# Substitutions in a minibinder designed against a DUF3718 domain-containing protein

Target, a DUF3718 domain-containing protein from Alteromonadaceae: MLKIVKTSLVIATATLAFTGTAHANVEEALANICNIVTADDKGELRKKIRSVESDYRLKLHDYYSGISCNGQSLIRTAIENNAVEVGTLLVKKMPSKELQAPEKDGKTLQAWISENGHQSHAIASVLEGRL

Starting binder, 89 residues: SERERIRRALRIVVEEVYRALREAGAERFDVDAVVDLIEAAFVRLGLRSVMNEAATRAERVLERLKGEGFTPEEVRRILREVFEEFVSQ

Modelled complex:
């Protein structure tokens, strides 16, 4: 299993860990996912998710935990950028068990939301309905 | 032919989505729920190669027609029209 970490100044960087010979192609396919999330482009996000499943047979939950946008998960990035349409889609597509799991920093989404004052965010309300 | 095979397969997708909506038991479904079921049907039937374009077309039509959601019968009708147009081009 390979991990690739990138840091960008202003532009969010997707970081992915995959096995096998196709990892560079999947990394390229997901390279702009952080920008799609930041822009709240629900149509492009859904199309990206479909394309990855079509080409690589990976569902969102297979790569969600491997993606980092300036050090944050996709759902945290959506909340921080007030990307309500994208954040809602992400929460609806992730399995409930994965939504409850600690993320890379050891904190669940729910704990992170509370600690960062996002309890009233529309995405937080959607998350509560999934728990 | 390839086109006829795809047409037949898309009709099966429509009926799989309709059945799944009926089994869920709700009266109306939002666009996200319908699109999720469309995608699941394509994957289950081994149709990943056409899924991206066909599902994108269906999503675009459903988003344009959204209101208080869709009944299973409305979804079935809409998908039949969208997929027949898709395969006829």
């Amino acid at each position: 299993m390979l991990k690739i970490v990138k840091t960008s100044l202003v532009i969010a960087t997707a970081t992915l860990a995959f096995t096998g010979t196709a990892h560079a192609n999947v990394e390229e396919a997901l390279a702009n996912i952080c920008n799609i999330v930041t822009a709240d482009d629900k149509g492009e996000l859904r199309k990206k998710i479909r394309s990855v499943e079509s080409d690589y047979r990976l569902k969102l939950h297979d790569y969600y935990s491997g993606i980092s946008c300036n050090g944050q998960s996709l759902i945290r990035t959506a909340i921080e950028n007030n990307a309500v349409e994208v954040g809602t889609l992400l929460v609806k597509k992730m399995p409930s068990k994965e939504l409850q799991a600690p993320e890379k920093d050891g904190k669940t989404l729910q704990a992170w939301i509370s600690e960062n004052g996002h309890q009233s965010h529309a995405i937080a309300s959607v998350l509560e309905g999934r728990l | 032919s390839e086109r006829e095979r795809i047409r037949r397969a898309l009709r099966i997708v429509v009926e799989e989505v309709y059945r799944a909506l009926r089994e869920a038991g709700a009266e109306r479904f939002d666009v996200d729920a319908v699109v999720d079921l469309i995608e699941a049907a394509f994957v289950r039937l081994g149709l990943r190669s056409v899924m991206n374009e066909a599902a994108t077309r269906a999503e675009r039509v459903l988003e344009r027609l959204k209101g208080e959601g869709f009944t299973p019968e409305e979804v079935r009708r809409i998908l039949r029209e969208v997929f027949e147009e898709f395969v006829s081009q």

The site is a largely helical, basic surface comprising target Lys42, Arg46, Lys47, Arg50, Lys92 and Lys93, together with Ser51, Glu53, Ser54, Leu89 and the loop residue Arg57. The binder meets it mainly with helices 2 and 3. All structures and binding effects are computed estimates that await experimental confirmation.

Each candidate is made from, and compared with, the best design so far, called the reference. Substitutions are always in the binder.

## Arg48 to Tyr

With Arg48 to Tyr, in helix 3, predicted affinity is higher than that of the starting design. The arginine lies against target Ser54 and Arg57 and makes a backbone hydrogen bond to Ser54, but brings its positive charge close to that of Arg57. Tyrosine loses the hydrogen bond, keeps the packing and extends it to target Glu53. Relief of charge repulsion is a plausible cause of the gain. This candidate becomes the reference.

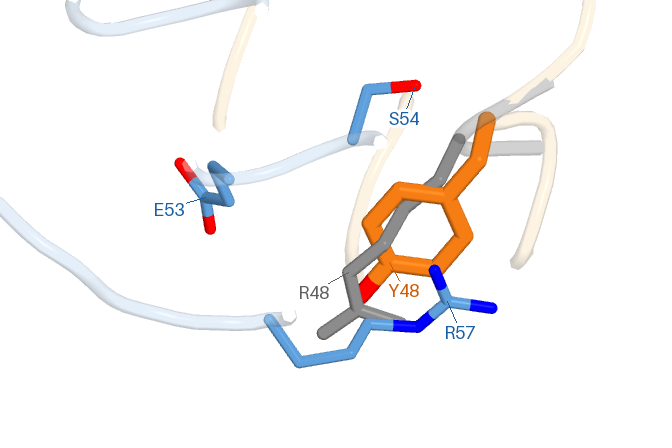
Arg48 to Tyr beside target Glu53, Ser54 and Arg57, with the old side chain gray, the new one orange and target residues blue. In every panel, a dashed line is a polar contact in that particular model; the text follows the consensus of the predictions, so the two can differ.

## Glu39 to Asp

The computed effect of Glu39 to Asp, in helix 2, is a large improvement in binding. Glutamate forms salt bridges with target Arg46, Arg50 and Lys93, whereas the shorter aspartate bridges only to Arg50. Binder Asn52 gains contact with target Ser51, but binder Asp30 and Asp32 lose their bridges to target Lys92, and Tyr48 leaves target Glu53.

These contacts do not explain so large a gain, although a less flexible acid may be easier to hold in place. Asp39 joins Tyr48 in the reference.

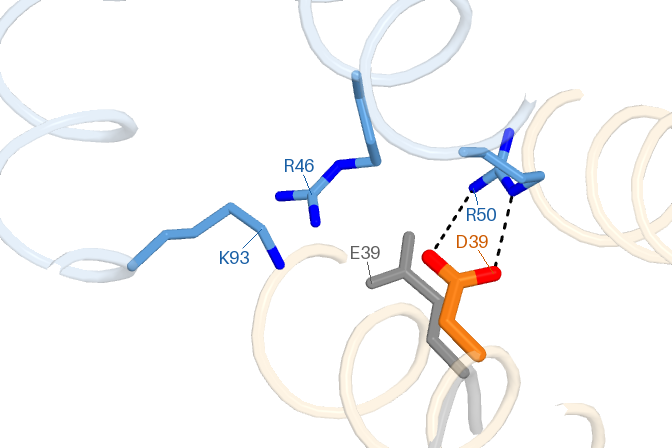
Glu39 to Asp with target Arg46, Arg50 and Lys93.

## Ala55 to Tyr

Ala55 to Tyr, in helix 3, gives a predicted interface far worse than that of the reference. The alanine methyl group rests on target Arg50, and with tyrosine the binder can no longer be placed reliably on the target. There is probably too little room for an aromatic ring. Ala55 stays.

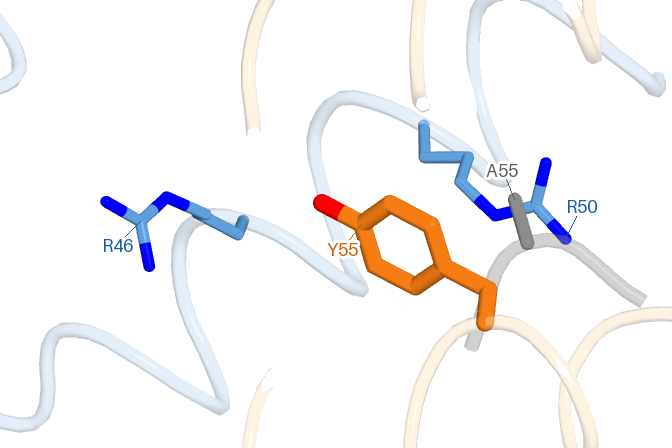
Ala55 to Tyr near target Arg46 and Arg50.

## Met51 to Ile and Glu59 to Asp

With Met51 to Ile and Glu59 to Asp, both in helix 3, the binder is expected to bind much less avidly. Methionine lies against target Arg50 and Ser54, while the shorter, branched isoleucine makes no lasting contact. Glu59 bridges target Arg46 and Arg50, but Asp59 reaches only Arg50. The binder also shifts on the target. Either substitution could be responsible, and neither is kept.

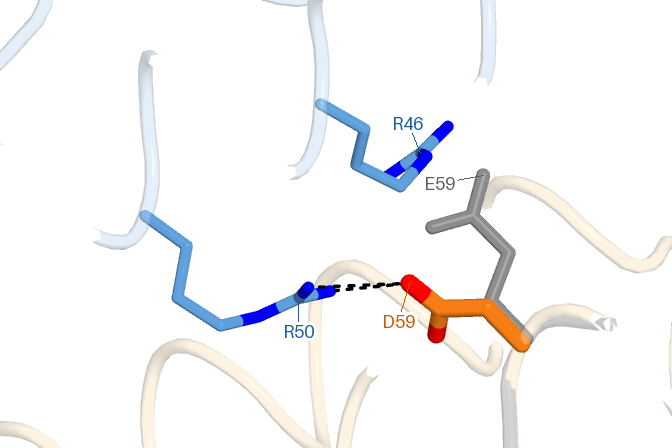
Glu59 to Asp with target Arg46 and Arg50, the old binder superimposed on the new pose.

## Met51 to Phe and Ala55 to Met

Combining Met51 to Phe with Ala55 to Met gives much lower predicted affinity. Phe51 still touches target Arg50 but exchanges Ser54 for Glu53, and Met55 occupies the alanine's place against Arg50. Binder Thr56 loses its hydrogen bond to that arginine, and binder Asn52 leaves target Ser51. Added bulk around Arg50 may disturb the fit, though the two effects cannot be separated. The reference is unchanged.

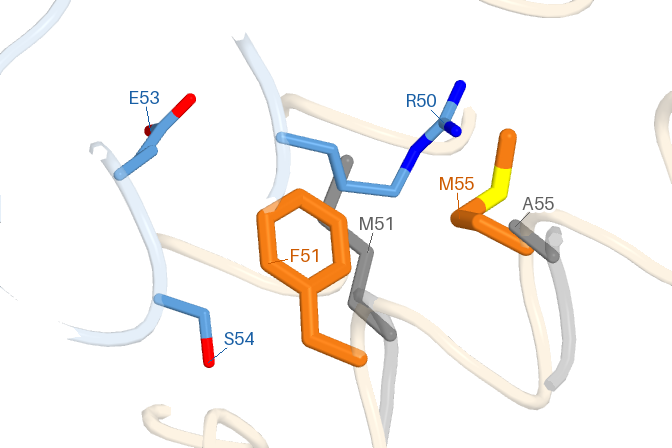
Met51 to Phe and Ala55 to Met with target Arg50, Glu53 and Ser54.

## Glu59 to Trp

The modelled effect of Glu59 to Trp is a large reduction in binding. Tryptophan contacts target Gly43 and gives up the glutamate's salt bridges to Arg46 and Arg50. A bulky, neutral ring appears to be a poor replacement for a carboxylate between these arginines, and it is not retained.

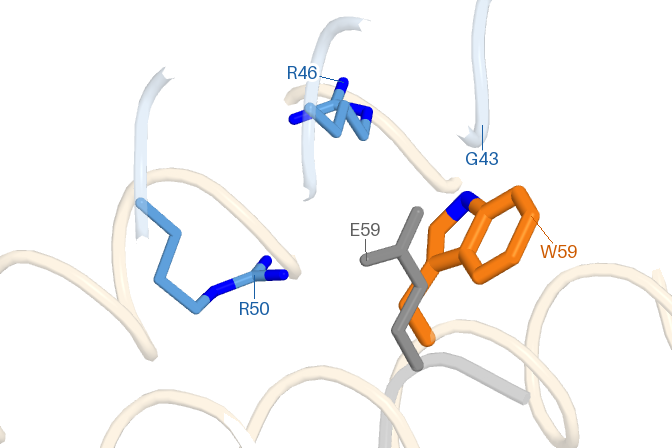
Glu59 to Trp with target Gly43, Arg46 and Arg50.

## Val50 to Ile

For Val50 to Ile, the predicted interface is about equal to that of the reference. Although the position is in helix 3, neither side chain keeps contact with the target, so an extra methylene group presumably matters little. Val50 stays.

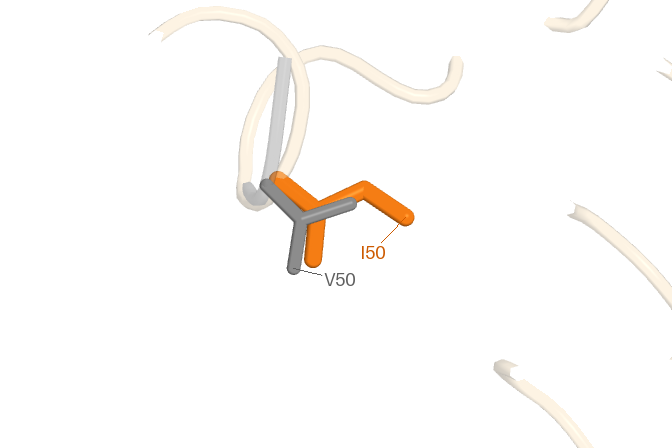
Val50 to Ile, with no target residue close enough to be drawn.

## Asp39 to Glu and Glu59 to Asn

With Asp39 to Glu and Glu59 to Asn, the binder is predicted to bind much less avidly. Glu39 recovers its bridges to target Arg46 and Lys93, while neutral Asn59 only grazes the arginines that Glu59 engages. The lost charge may contribute, but the candidate also undoes the favorable change at position 39, so the cost of asparagine alone is unknown. Both substitutions are discarded.

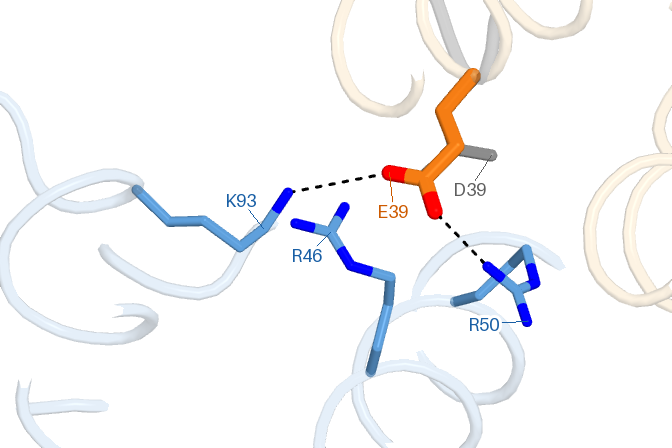
Asp39 to Glu with target Arg46, Arg50 and Lys93, the old binder superimposed on the new pose.

## Tyr48 to Arg

Tyr48 to Arg gives much lower computed affinity. Both residues lie against target Ser54 and Arg57, but arginine again places like charges together, and binder Met51 loses contact with Ser54. This isolated reversal supports the inference that a neutral ring suits the neighborhood of Arg57 better than a cation does. Tyr48 is retained.

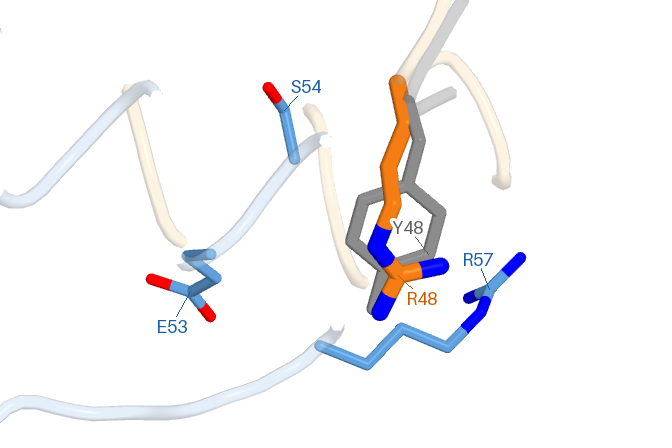
Tyr48 to Arg beside target Glu53, Ser54 and Arg57.

## Asn52 to Gln

The predicted effect of Asn52 to Gln, in helix 3, is a reduction in binding. Asparagine sits against target Ser51, whereas the longer glutamine only brushes Lys47, Arg50 and Ser51. Both are amides, which suggests that length matters here. Asn52 stays.

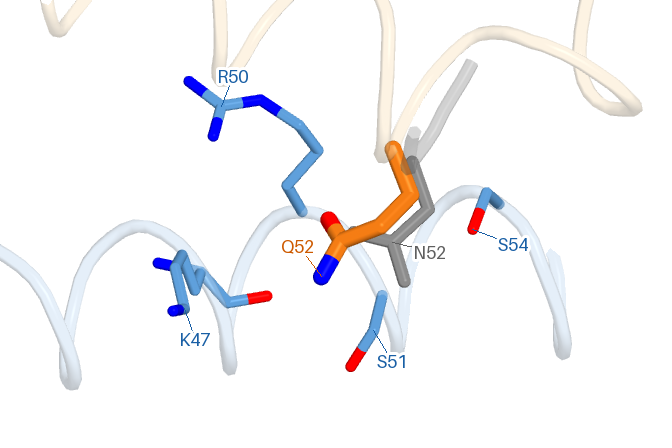
Asn52 to Gln among target Lys47, Arg50, Ser51 and Ser54.

## Val35 to Trp and Thr56 to Tyr

Val35 to Trp with Thr56 to Tyr yields a far worse modelled interface. In helix 2, tryptophan contacts target Arg46 as valine does. In helix 3, tyrosine loses the threonine's hydrogen bond to target Arg50 and finds no stable partner. That loss or crowding by either ring could account for the result, and neither substitution is kept.

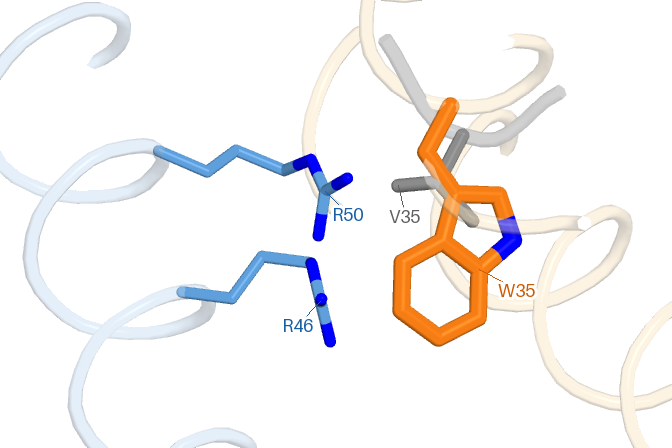
Val35 to Trp with target Arg46 and Arg50.

## Arg3 to Lys

With Arg3 to Lys, the binder is expected to bind about as well as before. This helix 1 position has no persistent target contact in either form, and the charge is conserved. The reference keeps Arg3.

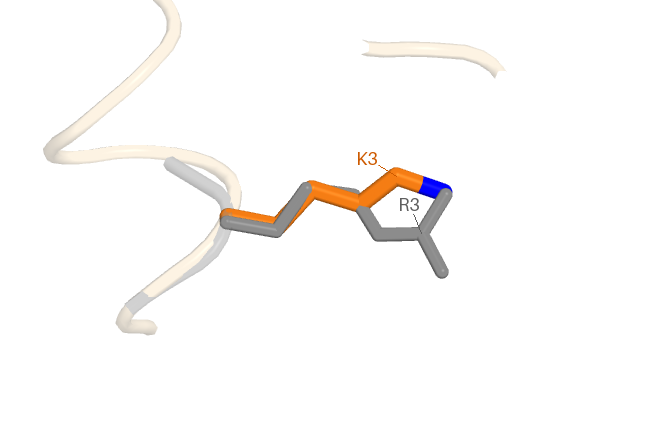
Arg3 to Lys, with no target residue near enough to be shown.

## Val35 to His and Asp39 to Glu

Val35 to His with Asp39 to Glu gives much lower predicted affinity. Histidine preserves the contact with target Arg46, and Glu39 again bridges Arg46, Arg50 and Lys93. Binder Asp30 and Asp32 also regain target Lys92, so additional salt bridges do not ensure a better prediction. The return of glutamate may suffice to explain the loss, leaving histidine's effect unresolved. The reference is unchanged.

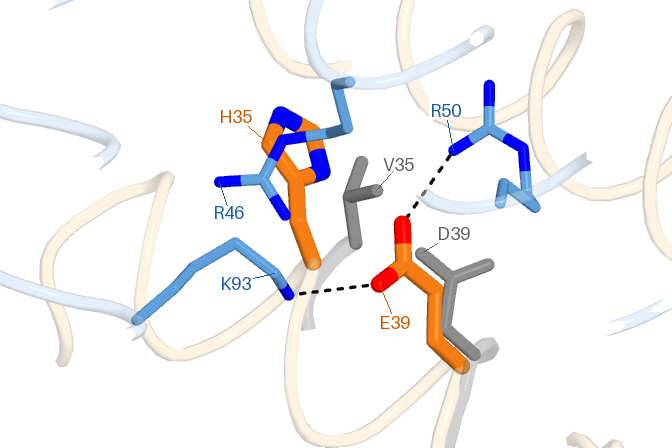
Val35 to His and Asp39 to Glu with target Arg46, Arg50 and Lys93.

## Asn52 to Arg

The computed effect of Asn52 to Arg is a reduction in binding. Arginine replaces the packing on target Ser51 with a hydrogen bond and adds a salt bridge to target Asp55. As with glutamine, a longer side chain seems to fit less well, and the added positive charge may also be unfavorable on this basic surface. Asn52 is retained.

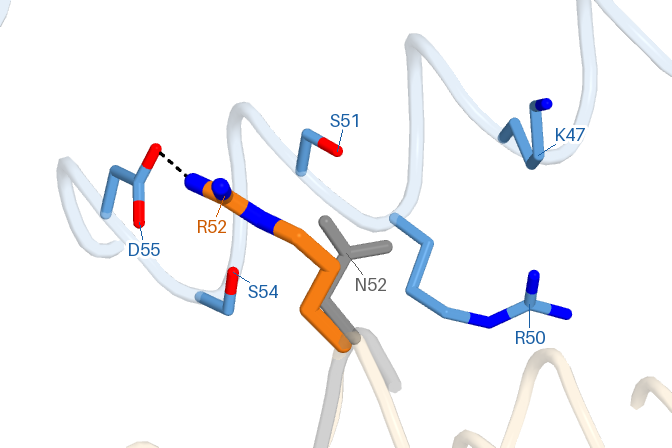
Asn52 to Arg with target Lys47, Arg50, Ser51, Ser54 and Asp55.

## Tyr48 to Arg and Ala55 to Val

For Tyr48 to Arg with Ala55 to Val, the predicted interface is far worse. Arg48 once more approaches the like charge of target Arg57, and binder Met51 leaves target Ser54. Valine, like alanine, rests on target Arg50. Because Arg48 alone causes a large predicted loss, little can be concluded about valine. Neither is carried forward.

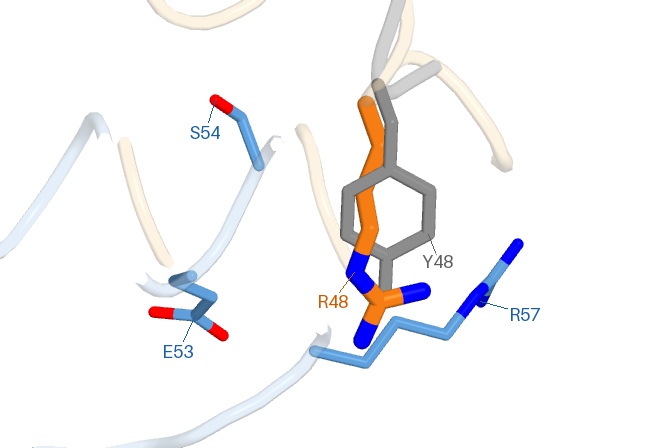
Tyr48 to Arg near target Glu53, Ser54 and Arg57.

## Ile12 to Ala and Glu59 to Asp

With Ile12 to Ala and Glu59 to Asp, the binder is predicted to bind more avidly. Position 12, in helix 1, has no lasting target contact in either form. Asp59 keeps the glutamate's bridges to target Arg46 and Arg50 and now packs against both. Binder Glu63 gains a bridge to target Lys42, and Asp30 and Asp32 regain target Lys92.

A closer fit of the shorter acid is plausible, but Ala12 could act indirectly through the fold, so neither can be credited alone. The result also suggests that Ile51 contributed to the earlier loss seen with Asp59. This candidate becomes the reference.

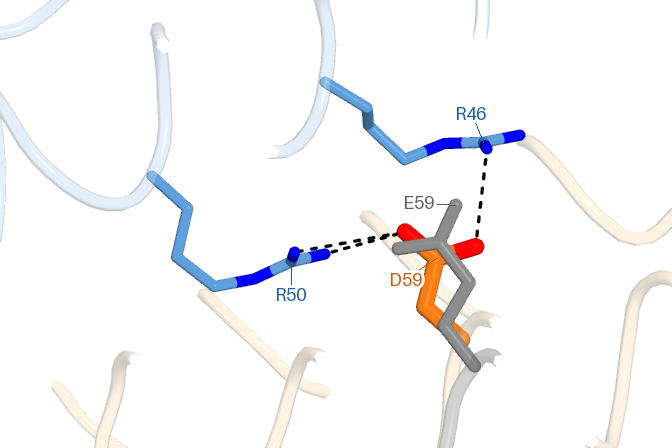
Glu59 to Asp with target Arg46 and Arg50.

## Final design

The best design carries Ile12 to Ala, Glu39 to Asp, Arg48 to Tyr and Glu59 to Asp. It is predicted to bind far better than the starting design, and its interface is modelled with confidence.

Final binder: SERERIRRALRAVVEEVYRALREAGAERFDVDAVVDLIDAAFVRLGLYSVMNEAATRADRVLERLKGEGFTPEEVRRILREVFEEFVSQ

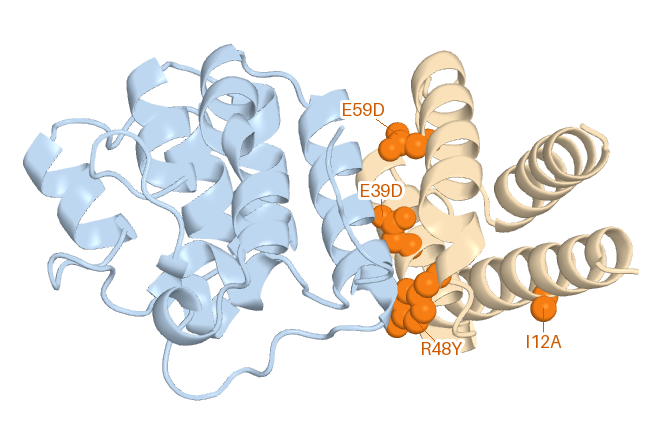
The final complex, with the target pale blue, the binder pale orange and side chains that differ from the start as orange spheres.

## What the predictions favor

The predictions favor an acidic binder face centered on target Arg46 and Arg50. Binder position 39 does better with aspartate than glutamate, despite fewer salt bridges. Position 59 appears to need an acid, with aspartate favored in combination with Ala12. Binder Asp30, Asp32, Asp36 and Glu63 extend the charge pairing to target Lys42, Lys92 and Lys93, although these positions were not varied.

Beside target Arg57, neutral aromatic Tyr48 is preferred to arginine. Compact side chains suit the middle of helix 3, with Ala55 against target Arg50 and Asn52 against target Ser51. Binder Val35 and Met51 supply packing and Thr56 a hydrogen bond to target Arg50, but these were altered only in paired substitutions, so the case for keeping them is less direct.

The predictions argue against positive charge at binder position 48, longer side chains at 52, and large aromatic rings at 55 or 59. Conservative substitutions outside the interface, at positions 3 and 50, offer no clear predicted benefit.